# Designing a minibinder against a DUF600 family protein

The target is a DUF600 family protein from Enterobacterales.

Target sequence: MSLDDKIYAEIGQLLFNAAPDDAKKIIMDAQLSLDGNCCQFKYNYINDSNDKHWFLPEDGLTDHKLRELLVSLRQFFVENIHSEQPPHWSGCIVTVDVEKMKLNVDFKYED

Starting binder: SISEGNPPELVEKVLDFIEETRQPGDAKAAMIVDADGDTYAVALSQIEADDPDEEKYILKITNLDTGEVRVYVLIYPRIPRN

A model of the two together, with the target as the first chain:
Amino acid sequence: MSLDDKIYAEIGQLLFNAAPDDAKKIIMDAQLSLDGNCCQFKYNYINDSNDKHWFLPEDGLTDHKLRELLVSLRQFFVENIHSEQPPHWSGCIVTVDVEKMKLNVDFKYED
Amino acid sequence: SISEGNPPELVEKVLDFIEETRQPGDAKAAMIVDADGDTYAVALSQIEADDPDEEKYILKITNLDTGEVRVYVLIYPRIPRN
């Protein structure tokens, strides 16, 4: 398993553990500062009735682990993807489909 | 107030976070690592205000290195949308 696959798996597990039990989709919208020392999160889930609700993890440890994983992921891109783009990705939207056990990541770039 | 008992660097970043986050019916979190490597978890969520011209929030700041938790009630004027 490649390093980035391990990072994605850990992100998915943290989100699954933090979300309410009736979540069928989990959405994390994260914004990571250039130096990695600040990370902002917005968490939502979609329940069995297709209603979208916000949630917050029970404690800050989840947010801390997620920030560390995002820092590591961005460093992986720097080392392995030939980061020719002047800005590194500034954040991402992670979607976990609980029923299909699939994770999708859409990266955000800022000027 | 948030300024009392919190390091100036943390206060600056928390205030910026609040300004970027204030949206009705929503909640956001942040992780902040200061220059000394101290790690703070910040959570902001909106709660119902008694006064319809106000927005009311709970701000929770946890120092993950010490376990200290500080909770603030923030009240702001509501910006009319109509």

All structures and outcomes here are computed, with each verdict resting on a predicted interface's score rather than an experiment.

## The binder's sheet and helix

Trial 1. What do T21A in the binder's helix and S45T and Q46L in strand 2 achieve?

Prediction: The design scores level with the starting binder, which remains the reference, meaning the best design so far. Threonine 45 rests against target W54 as serine does, and positions 21 and 46 make no steady contact either way. Binder D26 trades its salt bridge with target K42 for packing against W54.

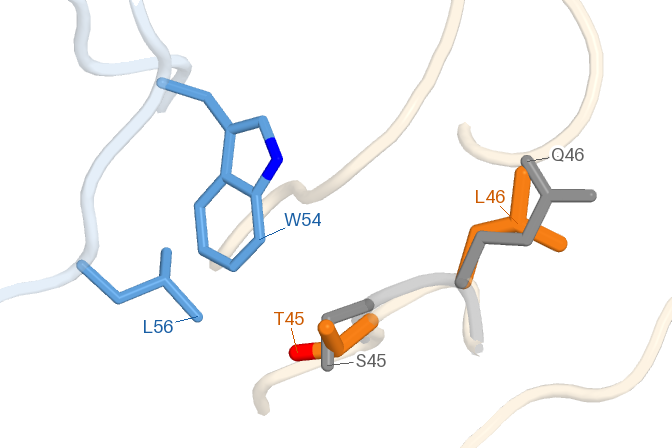
S45T and Q46L near target W54 and L56, with old side chains gray, new ones orange and target residues blue. These views use one predicted model apiece and draw its polar contacts as dashes; some don't hold up in repeat predictions, and the text doesn't count them.

Trial 2. How does the binder fare with A30N in strand 1, T39H in strand 2 and L64N in a loop?

Prediction: It scores far below the reference. The original residues pack against target Q40, H64 and G60, but the mutant cannot be placed reliably on the target, so no single mutation can be blamed.

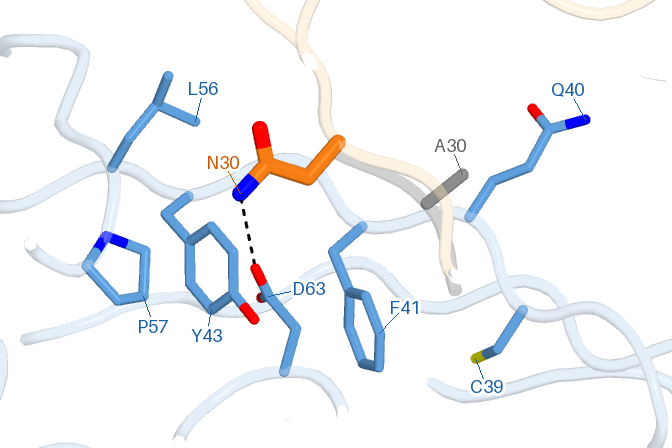
A30N, with target residues including C39, Q40 and F41.

Trial 3. Does F17V, in the helix, make a difference?

Prediction: The score is essentially unchanged. Valine still reaches target Q40, suggesting that an aromatic ring is optional here. Binder K28 gains a hydrogen bond to Q40, while D26 stops packing against target K42. The mutation is not kept.

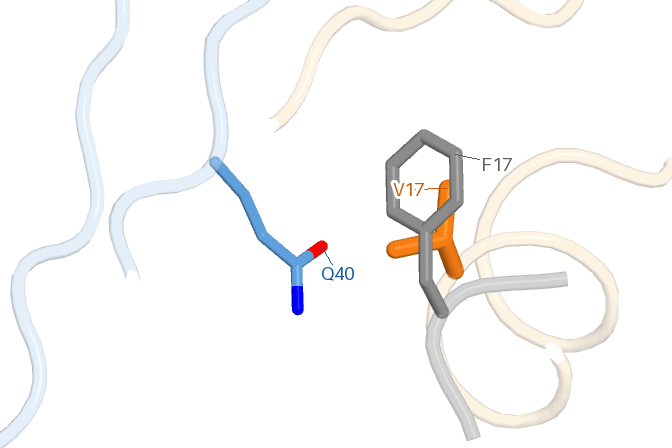
F17V beside target Q40.

Trial 4. What about E20Q in the helix, with A30L and V33S in strand 1?

Prediction: This design is far inferior by the score. Binder positions 20 and 30 still meet target Q40, and 33 keeps its backbone hydrogen bond with target N37, so the contacts do not explain the drop.

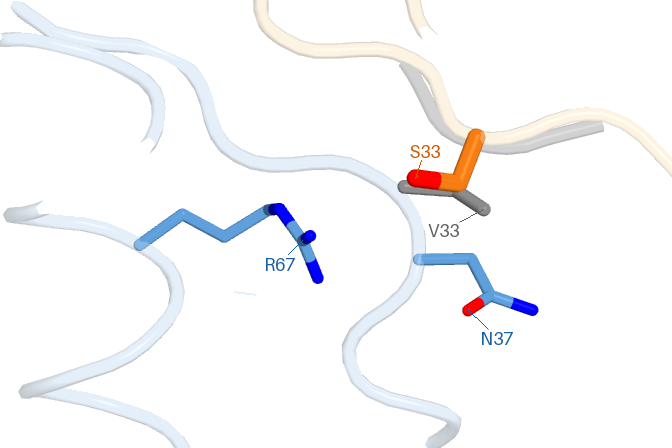
V33S near target N37 and R67.

Trial 5. What does S45T do alone?

Prediction: It ties with the reference and is not kept. Both small hydroxyl side chains lie against target W54, and the extra methyl group seems to add little.

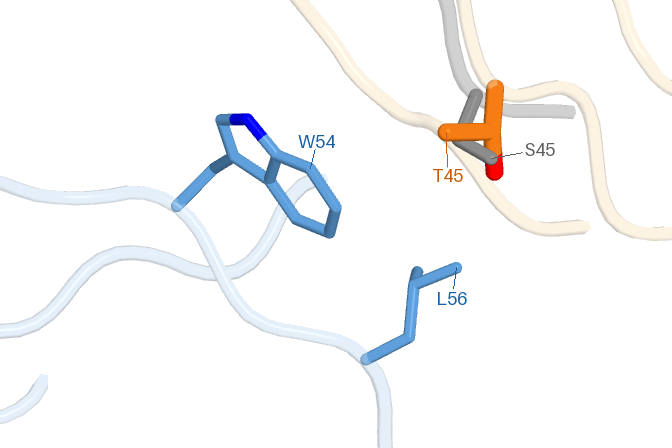
S45T near target W54 and L56.

Trial 6. What follows from the loop mutations D26L and A27M, together with A30V?

Prediction: The result scores far below the reference. Leucine 26 cannot form the salt bridge with target K42, and methionine 27 meets target K42 and W54 instead of W54 and L56. Strand 1 slips by one residue: V30 leaves target Q40 to pair with C39, and binder K28 replaces A29 as the backbone partner of target F41. Either the lost charge pair or the slip could be costly.

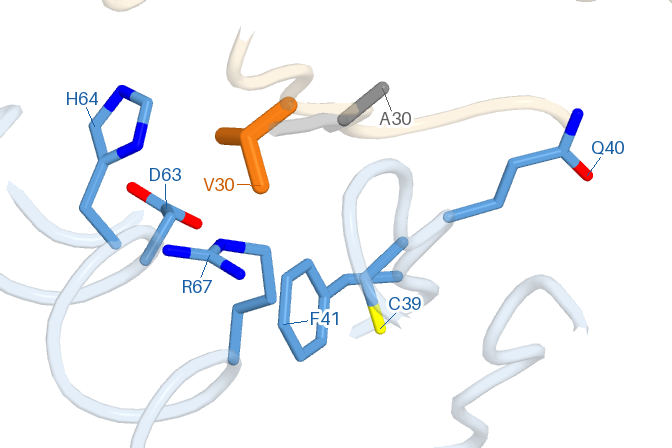
A30V, with target residues including C39, D63, H64 and R67.

## Strand 1 and the loop before it

Trial 7. How do L15E in the helix, M31V in strand 1 and I47V in a loop compare?

Prediction: The design is superior by the score and becomes the reference, carrying all three forward. Like methionine, valine 31 pairs with the backbone of target C39 and packs against D63, H64 and R67. Positions 15 and 47 have no steady target contact. Valine's preference for strands may help, though this trial does not isolate it.

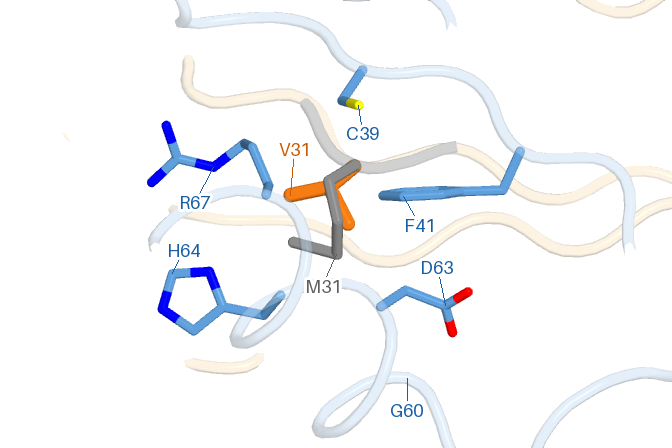
M31V, with target residues including C39, D63, H64 and R67.

Trial 8. What happens with A27F in the loop?

Prediction: It scores below the reference. Alanine lies against target W54 and L56, whereas phenylalanine reaches target D29 to Q31 and Q40 to K42. Binder K28 gains a backbone bond with target F41, but D26 loses its salt bridge. The ring may pull the loop out of a more favorable arrangement.

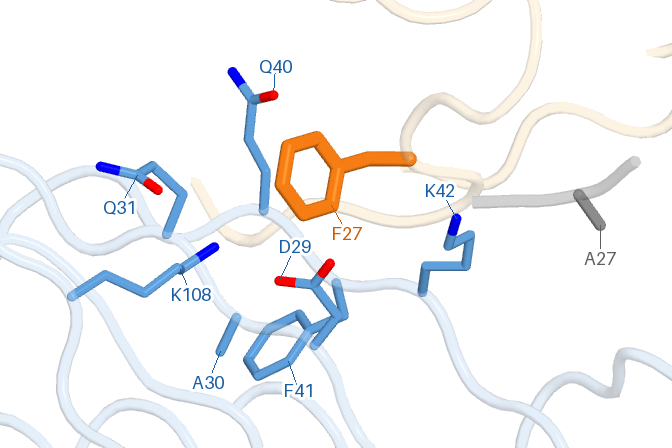
A27F near target D29 to Q31 and Q40 to K42, with the old binder overlaid on the new pose.

Trial 9. What comes of G25V in the loop, V33H in strand 1 and K60N in strand 3?

Prediction: The combination is inferior by the score. Histidine 33 keeps the contacts with target N37 and adds R67, while positions 25 and 60 lose faint contacts with target W54 and E58. Replacing a flexible glycine could strain the loop, but the cause is unresolved.

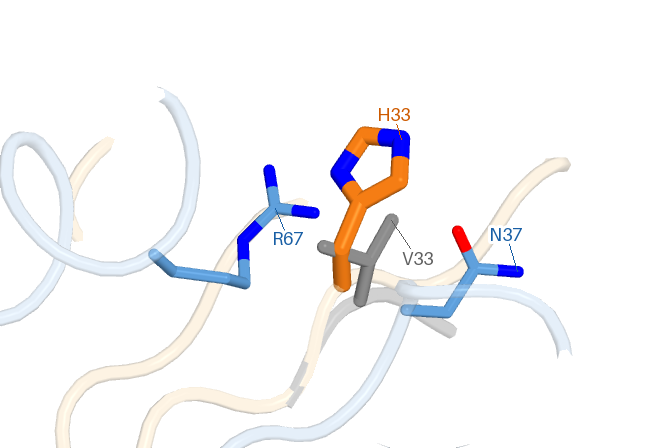
V33H beside target N37 and R67.

Trial 10. Where does the binder land with V31M, Q46L and, in strand 4, V73T?

Prediction: It scores below the reference. Methionine 31 keeps valine's contacts and adds target F41. Positions 46 and 73 make no steady target contact, which points tentatively to position 31.

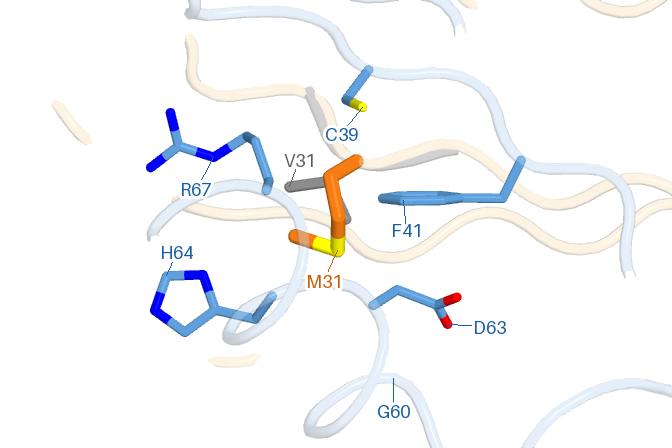
V31M, with target residues including F41, D63, H64 and R67.

## Strand 2 and its neighbors

Trial 11. What is the effect of A43Y in strand 2?

Prediction: It scores above the reference and is carried forward. Alanine only grazes target L56. Tyrosine packs against L56, E58 and D63, and hydrogen-bonds to D63 and the backbone of E58 and G60. Its ring appears to span the gap, bringing a hydroxyl to this polar target loop. Binder D26 and A29 also gain packing against target W54 and F41, respectively.

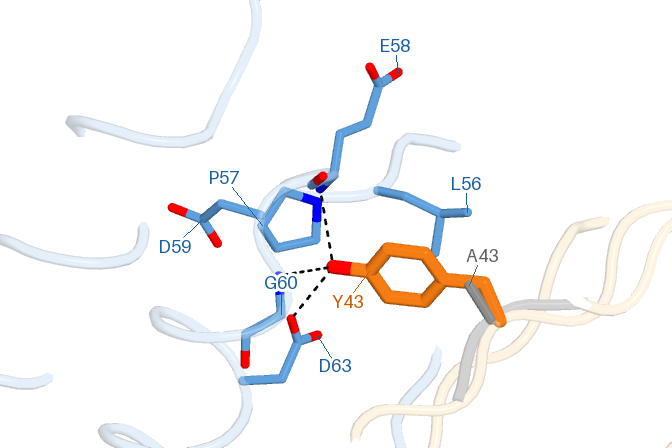
A43Y beside target L56 to G60 and D63.

Trial 12. How does the new reference respond to I32V in strand 1, with T39N and Y43N in strand 2?

Prediction: The mutant is far inferior by the score. Position 32 still brushes target N37 and C38, and 39 still meets H64. Asparagine 43 retains only target L56. Although polar, it is probably too short to make tyrosine's hydrogen bonds, and the other mutations may also contribute.

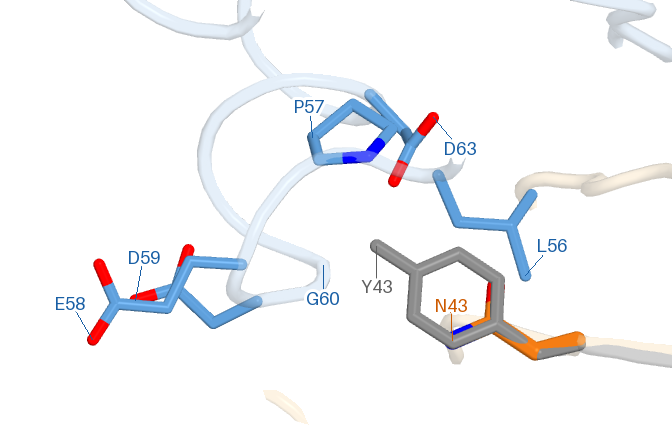
Y43N beside target L56 to G60 and D63.

Trial 13. What does V31M do by itself?

Prediction: It scores far below the reference. Methionine again adds target F41 to valine's contacts, and binder S45 replaces D26 against target W54. Extra contact is thus no guarantee of improvement: with the strand aligned this way, a compact, branched side chain seems to suit the site better.

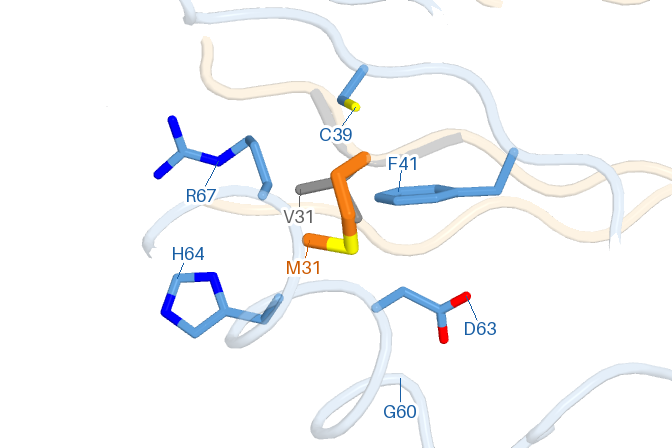
V31M, with target residues including C39, F41 and H64.

Trial 14. What if A27G and Y43A accompany V31M?

Prediction: By the score, the design is far inferior. Glycine 27 only skims target W54, L56 and K42, and alanine 43 gives up tyrosine's hydrogen bonds. Methionine 31 keeps valine's partners but is unfavorable alone, so all three mutations may contribute.

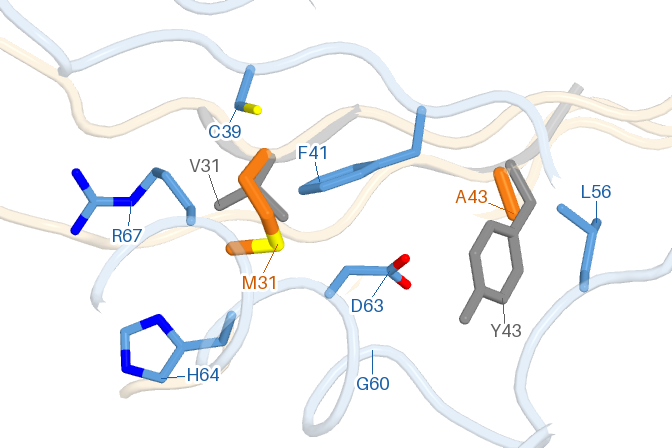
V31M and Y43A, with target residues including C39, L56 and D63.

## The paired strands

Trial 15. What results from A29W and A30Y in strand 1, plus T39S in strand 2?

Prediction: The binder scores far below the reference. It sits differently, and the mutated positions lose their hold on target F41, Q40 and H64, including the backbone bond with F41. Two large rings may not fit where the alanines lie against the target's strand.

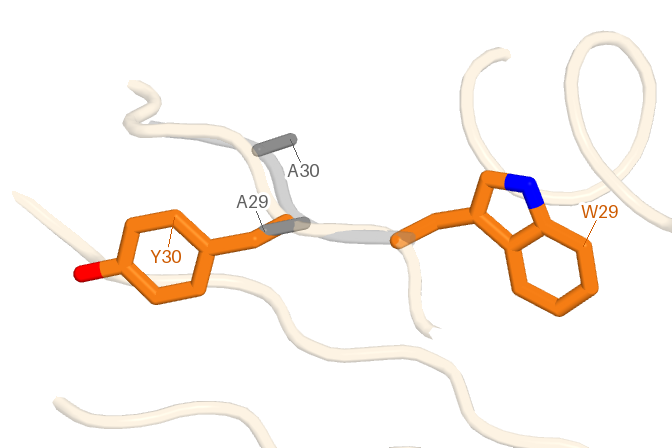
A29W and A30Y, with the old binder overlaid on the new pose and no target residue near enough to draw.

Trial 16. What results from P24A in the helix, plus V31M and V33A in strand 1?

Prediction: The design scores above the reference and replaces it. Position 24 still makes no steady contact, but strand 1 slides by one residue, in the direction opposite to trial 6. Binder A30, I32 and D34 take over the backbone bonds to target F41, C39 and N37, leaving A33 with only glancing contacts.

Binder M31 now lies against target C38 and Q40, while I32 occupies the site at D63, H64 and R67. This may explain why methionine is now tolerated: that site still receives a branched side chain. Binder D34 also forms a salt bridge with target R67, and K28 moves from target K42 to W54, F55 and L56. Which mutations drive the slide is unresolved.

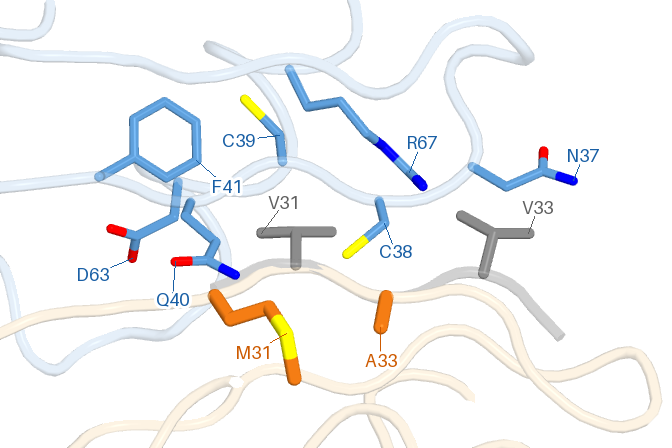
V31M and V33A, with target residues including N37, C38, Q40 and R67.

Trial 17. How does A29M in strand 1 fare with T39S and Y43L in strand 2?

Prediction: The design is inferior by the score, and the binder adopts another pose. Position 29 loses its light contacts with target F41, K42 and L56, and 39 leaves H64. Leucine 43 merely brushes target G60. It has no hydroxyl to anchor it to the target loop, a plausible but unisolated cause.

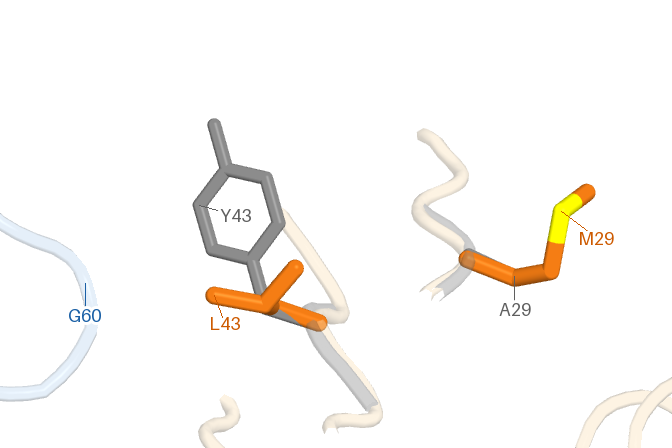
Y43L and A29M with target G60, the old binder overlaid on the new pose.

## What this target wants from a binder

The best design comes from trial 16. It carries L15E, P24A, V33A, A43Y and I47V, with position 31 back at methionine. It scores far above the start, and its interface is predicted with confidence.

Final binder: SISEGNPPELVEKVEDFIEETRQAGDAKAAMIADADGDTYAVYLSQVEADDPDEEKYILKITNLDTGEVRVYVLIYPRIPRN

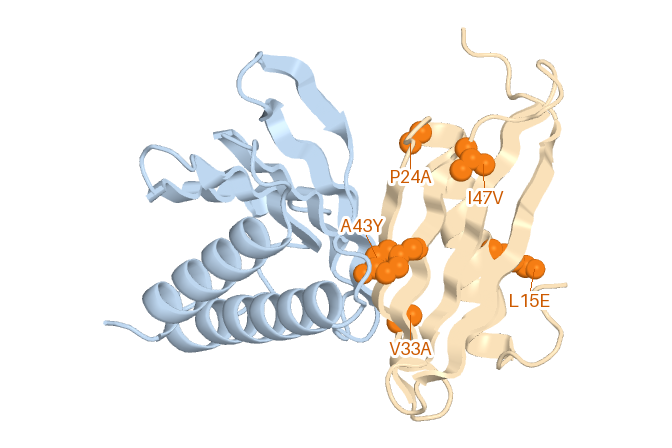
The final complex, with the target pale blue, the binder pale orange and side chains that differ from the start as orange spheres.

The predictions favor a binder strand whose backbone pairs with target F41, C39 and N37, here through A30, I32 and D34. The side chain facing target D63, H64 and R67 is preferably branched and hydrophobic: V31 or I32, depending on the alignment. They also favor tyrosine at binder position 43, which combines packing with hydrogen bonds to target E58, G60 and D63.

Around this core, the best model pairs binder D26 and D34 with the positive charges of target K42 and R67. Binder F17 and E20 meet target Q40, while T39, A41 and L64 cover target G60 and H64.

The predictions argue against phenylalanine at binder position 27 and methionine facing the target's helix. Less certainly, since these mutations come in groups, they disfavor enlarging the alanines at 29 and 30 or replacing Y43 with a shorter side chain.